Client: The target is the small subunit of bacterial acetolactate synthase: MPPRVNHHTIVALVEDKPGVLNRIASKWRQRGFNIESLAVGHSEIPGLSRMTFTIDGATHDVEQVTKQLFKVIEVVEISDITHEDVVARELALIRVTATPNTRSQLIELGRVFRANIVDVAQDSLIFEVTGDEDKVEAFYELLLPYGVKELMRTGRIAMARGGAGHPHVGEGQRRYRSAGEGKAQVGSLL

The starting binder is: MDFRLIERRPDFLVFESDSGPVTARLENELKYVKTYTFTDSDGDTYLAIVEKGEVNVPIIRRN

Co-folded model of the target and the binder:
Amino acid sequence: MPPRVNHHTIVALVEDKPGVLNRIASKWRQRGFNIESLAVGHSEIPGLSRMTFTIDGATHDVEQVTKQLFKVIEVVEISDITHEDVVARELALIRVTATPNTRSQLIELGRVFRANIVDVAQDSLIFEVTGDEDKVEAFYELLLPYGVKELMRTGRIAMARGGAGHPHVGEGQRRYRSAGEGKAQVGSLL
Amino acid sequence: MDFRLIERRPDFLVFESDSGPVTARLENELKYVKTYTFTDSDGDTYLAIVEKGEVNVPIIRRN
């Protein structure tokens, strides 16, 4: 029976300032949410970074925390894109045990998933695989019988599909969008 | 040994081989792939991988 708690994908545009990440993460933790993944990188706008959070939580509670995050002045844009049509991707590095008897099987399996072998050692291989979470998970699952020594996943990054896309947020403007609304709220930075 | 897919059903695949048809049974069903396993007449075990959105069904020898 599937849980009623949904996975939420929250994307935010934030200022590149010390303490901003900690302040944002603390808001999620204060409400008892489990952050499943977090990815951060510079955005197309100098001085701003984009974050993708994957969070388990009830929709109402997630909406409340997201609204509180929008009150943090360094948060320029925040959107719950969980119910939108999205493009999502992840990169994983997987170290797997490799023996003379299994090495060719592993190479072939990597080819099936279009994974790259990025390291070869006496008793192991490192694969690099990119794709959505289902692809990465499937590759990992099929590697388990060989002995996975180490898994490193970036976590998902995501953006909503759509022809018009999100409007560019100008300096001094901020946007908020809750799950299911489909519209941004525009407000002034103080 | 070469295997050519001749029948595809949710729970099994049938491949033509030098020794006649062999049936592969569903092993794993994941969101991205289904895997099927079979044993040829020589006792070698194989994994057939059906990937979402792909026409080819690669086969990997396990032993």

Consultant: Every structure and binding outcome here is predicted by computation, not measured.

Client: What does L30V do to the binder in the first trial?

Consultant: The modelled interaction gets much weaker. L30, on the binder's third strand, rests against target helix residues A138 and E141, whereas the variant has no reliable placement. Valine may be too short to reach that surface. We keep the starting design.

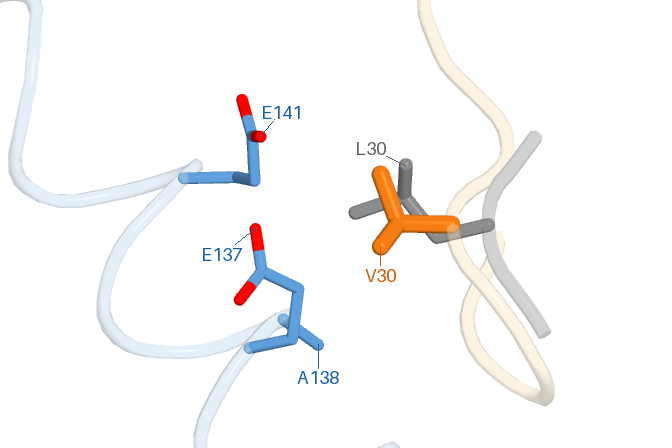
L30V laid onto the earlier pose near target E137, A138 and E141, with the old side chain gray, the new one orange and target residues blue. Only one of the repeated predictions is pictured each time, with dashes for its possible hydrogen bonds; the text counts only contacts that most of the models share.

Client: And K31E, in the adjoining loop?

Consultant: It is predicted to be severely damaging. K31 lies against target D134, and with glutamate there, no dependable pose emerges. A negative charge beside that aspartate is plausibly repelled, so lysine stays.

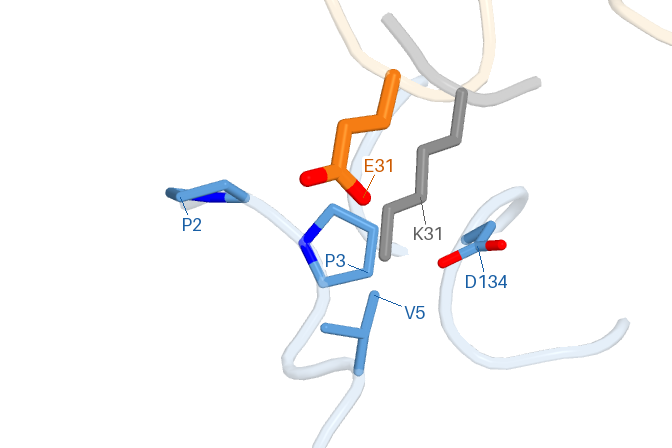
K31E with target P2, P3, V5 and D134.

Client: What about L30E with R62H?

Consultant: The modelled interaction weakens sharply, and the pair is dropped. The binder's position becomes uncertain, so neither the packing at 30 nor R62's backbone hydrogen bond to target Q105 can be confirmed. Glutamate could clash in charge with target E141, but either substitution may contribute.

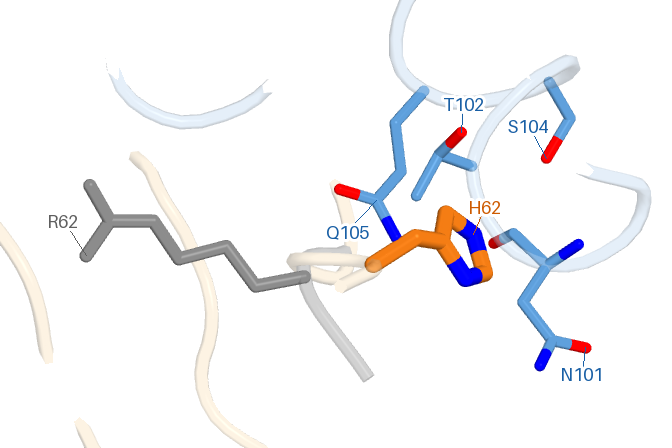
R62H laid onto the earlier pose near target N101, T102, S104 and Q105.

Client: How does K31E fare alongside R61S?

Consultant: This is also predicted to be highly damaging, and is set aside. R61, on the sixth strand, only grazes target Q105, and the variant lacks a trustworthy pose. K31E does comparable harm alone, so we learn little about serine.

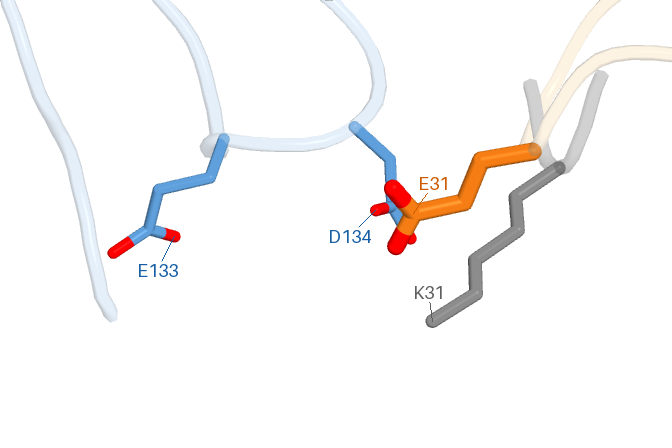
K31E laid onto the earlier pose near target E133 and D134.

Client: What happens with K52R?

Consultant: The modelled interaction gets stronger. In this binder loop, lysine makes no lasting contact, while arginine forms salt bridges with target D132 and D134. Its broad, positively charged guanidinium group probably spans the neighbouring carboxylates more easily. This becomes the best design so far.

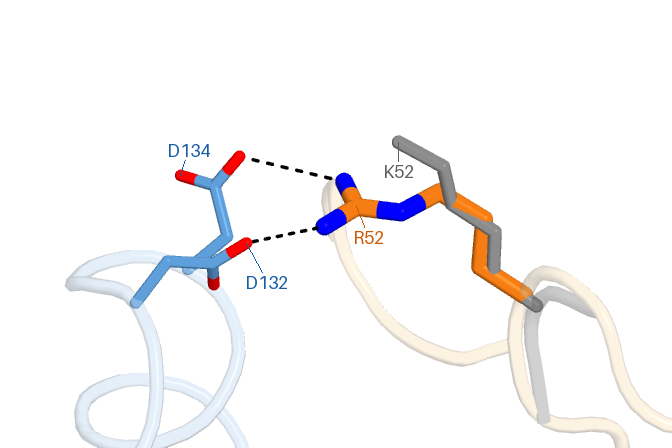
K52R with target D132 and D134.

Client: Suppose we add N28R and R62L?

Consultant: The pair is predicted to be advantageous, and both carry forward. On the third strand, N28 merely brushes target L142, whereas R28 makes a salt bridge with target E141 and a hydrogen bond to its backbone. L62 retains the backbone bond to target Q105, though binder V33 loses touch with target F113. R28 looks the likelier contributor, but it is not tested alone.

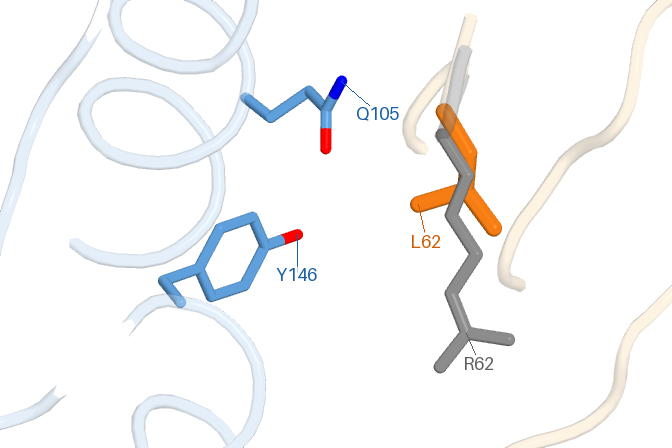
R62L with target Q105 and Y146.

Client: And I49V together with L62A?

Consultant: That gives a far weaker modelled interaction, so neither is kept. Beforehand, I49 on the fifth strand packs against target V112 and L62 bonds to target Q105; afterwards, the binder cannot be placed reliably. Both side chains shrink, perhaps sacrificing hydrophobic packing, but their effects cannot be separated.

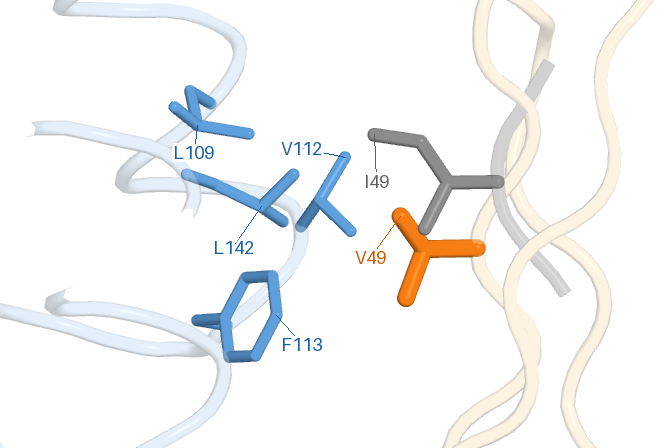
I49V with target L109, V112, F113 and L142.

Client: What comes of R28S with L62R?

Consultant: The combination is predicted to be damaging. Serine gives up R28's salt bridge and hydrogen bond to target E141, while the backbone bond from 62 to target Q105 persists. That suggests a long, positive side chain matters at 28, although the substitution at 62 could contribute. R28 and L62 remain.

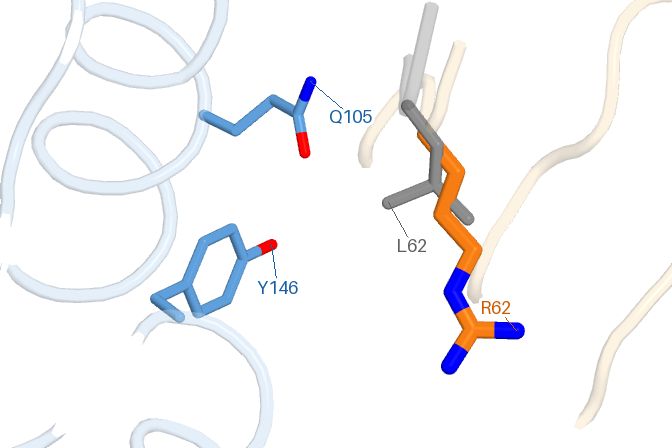
L62R with target Q105 and Y146.

Client: How about R61Y?

Consultant: It is predicted to be tolerated, with no real gain, and is not adopted. Arginine skims target Q105 and E108, and tyrosine only skims Q105. Binder L62 gains some packing against Q105, but position 61 itself seems peripheral.

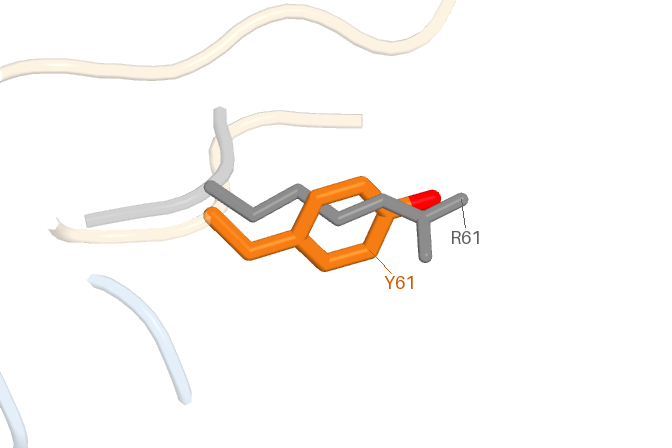
R61Y, with no target residue close enough to be drawn.

Client: And I59V, on the same strand?

Consultant: The modelled interaction is essentially unchanged. I59 hardly reaches target E108, and valine makes no consistent contact, so there is apparently little to lose. The best design so far keeps isoleucine.

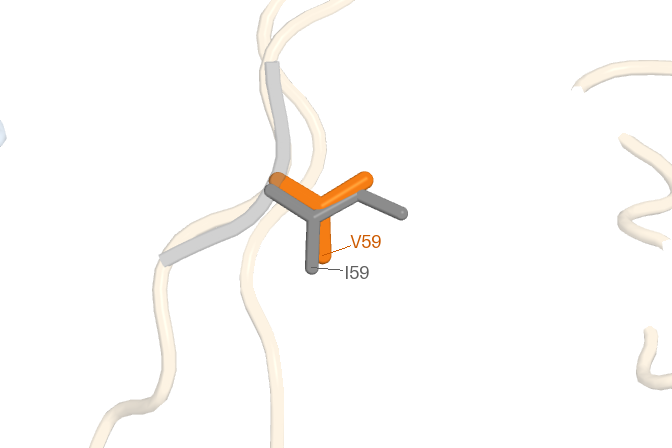
I59V, with no target residue near enough to show.

Client: What does the trial of E51L plus P58S give?

Consultant: A stronger modelled interaction, and both substitutions carry forward. On the fifth strand, E51's salt bridge with target R114 gives way to leucine packing against target V112 and F113. Binder E54 now pairs with R114, while binder Y32 loses its hydrogen bond to it. S58 touches V112 as proline did, and binder V33 gains contact with target F113 and L142. Better coverage of this hydrophobic patch may explain the gain, though neither substitution can take sole credit.

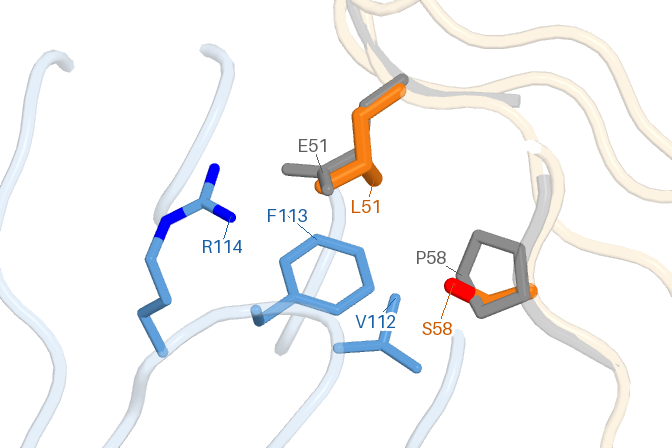
E51L and P58S with target V112, F113 and R114.

Client: What about Y32L with L62M?

Consultant: They are predicted to be very damaging and are discarded. From its loop, Y32 nestles among target F113, D134, K135 and A138. The variant has no convincing pose, leaving both that packing and the bond from 62 to target Q105 in doubt. Losing the aromatic ring is a plausible cause, but methionine may play a part.

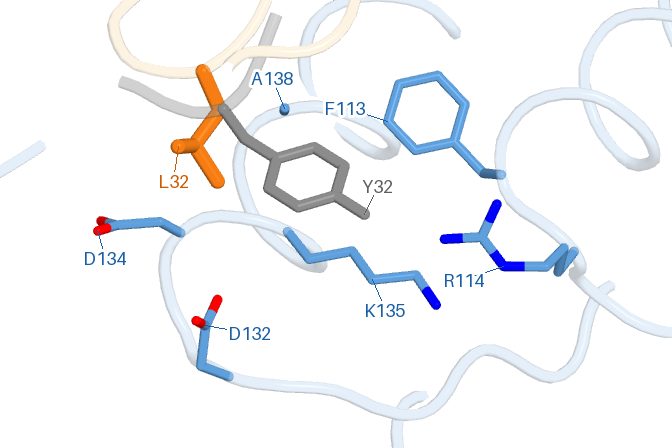
Y32L with target F113, R114, D132, D134, K135 and A138.

Client: What is the effect of R52V?

Consultant: The modelled interaction becomes much weaker. Short, uncharged valine loses the salt bridges to target D132 and D134 and finds no replacement. Since lysine also makes no steady contact here, arginine's reach and shape seem to matter along with its charge. R52 stays.

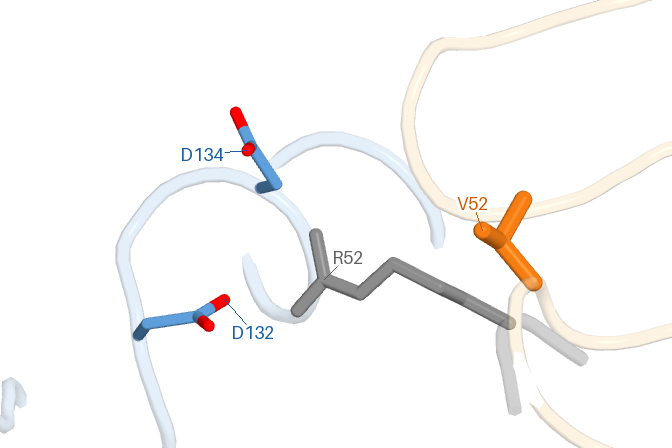
R52V with target D132 and D134.

Client: And L51Q combined with R52I?

Consultant: A large loss in the modelled interaction follows, so both are rejected. Polar Q51 gives up the packing on target V112 and F113, and I52 cannot bridge to the target aspartates. Binder V33 also parts from target A138 and L142, and binder E54 from target R114. Replacing R52 alone is already very costly, so glutamine's share is unclear.

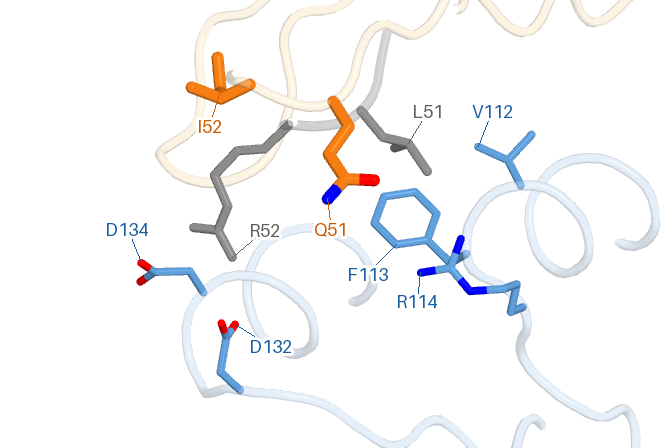
L51Q and R52I with target V112, F113, R114, D132 and D134.

Client: How does Y32W fare?

Consultant: It is predicted to be strongly damaging, and tyrosine stays. Tryptophan still meets target F113, D134 and K135 but loses A138. The bulkier ring may fit less well, though that modest contact change does not fully explain so large a drop.

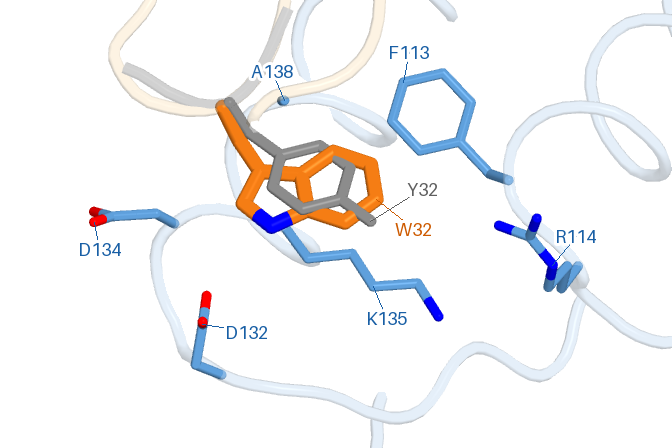
Y32W with target F113, R114, D132, D134, K135 and A138.

Client: And Y32K with S58N?

Consultant: The modelled interaction gets far weaker, and neither is retained. K32 forms a salt bridge with target D132 and still touches D134, but abandons F113, K135 and A138. N58 keeps serine's contact with target V112. Meanwhile, binder V33 loses target F113 and L142, and binder L51 loses V112. The new charge pair apparently cannot offset the lost packing, though asparagine may share responsibility.

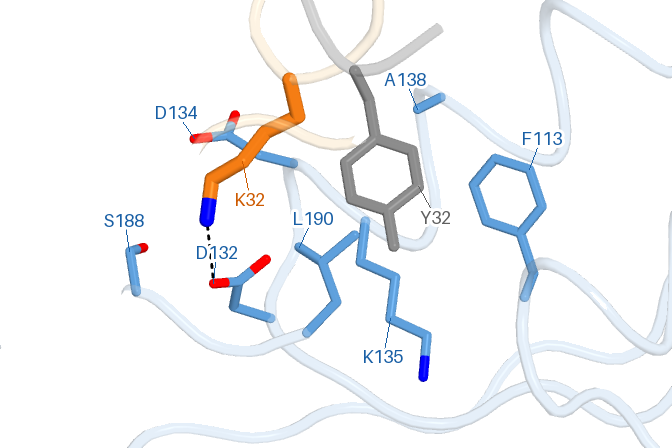
Y32K with nearby target residues, including F113, D132, D134, K135 and A138.

Client: Which design is best overall?

Consultant: The one carrying N28R, E51L, K52R, P58S and R62L. It has a confidently predicted interface and a much stronger modelled interaction than the starting binder.

Its sequence is: MDFRLIERRPDFLVFESDSGPVTARLERELKYVKTYTFTDSDGDTYLAIVLRGEVNVSIIRLN

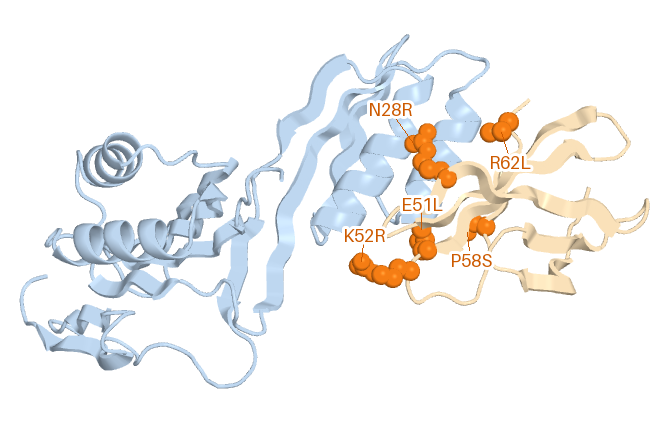
The final complex, with the target pale blue, the binder pale orange and side chains that differ from the start as orange spheres.

Client: So what does this target want from a binder?

Consultant: The predictions favor hydrophobic packing on its helices, edged with complementary charges. Binder L30, Y32, V33 and T35 cover the surface around target F113, A138 and L142, while binder I49, L51, S58 and I60 cover the stretch around target L109 and V112. At the edges, binder R52 pairs with target D132 and D134, binder R28 with target E141, and binder E54 with target R114. Position 62 bonds to target Q105 through its backbone, and 59 and 61 tolerate the substitutions tried.

Single substitutions give the firmest support to leucine at 30, lysine at 31, tyrosine at 32 and arginine at 52. Arginine at 28 and leucine at 51 look favorable, but only on evidence from pairs. The predictions argue against shortening L30, placing a negative charge at 31 beside target D134, swapping Y32 even for a larger aromatic ring, or giving up R52's salt bridges.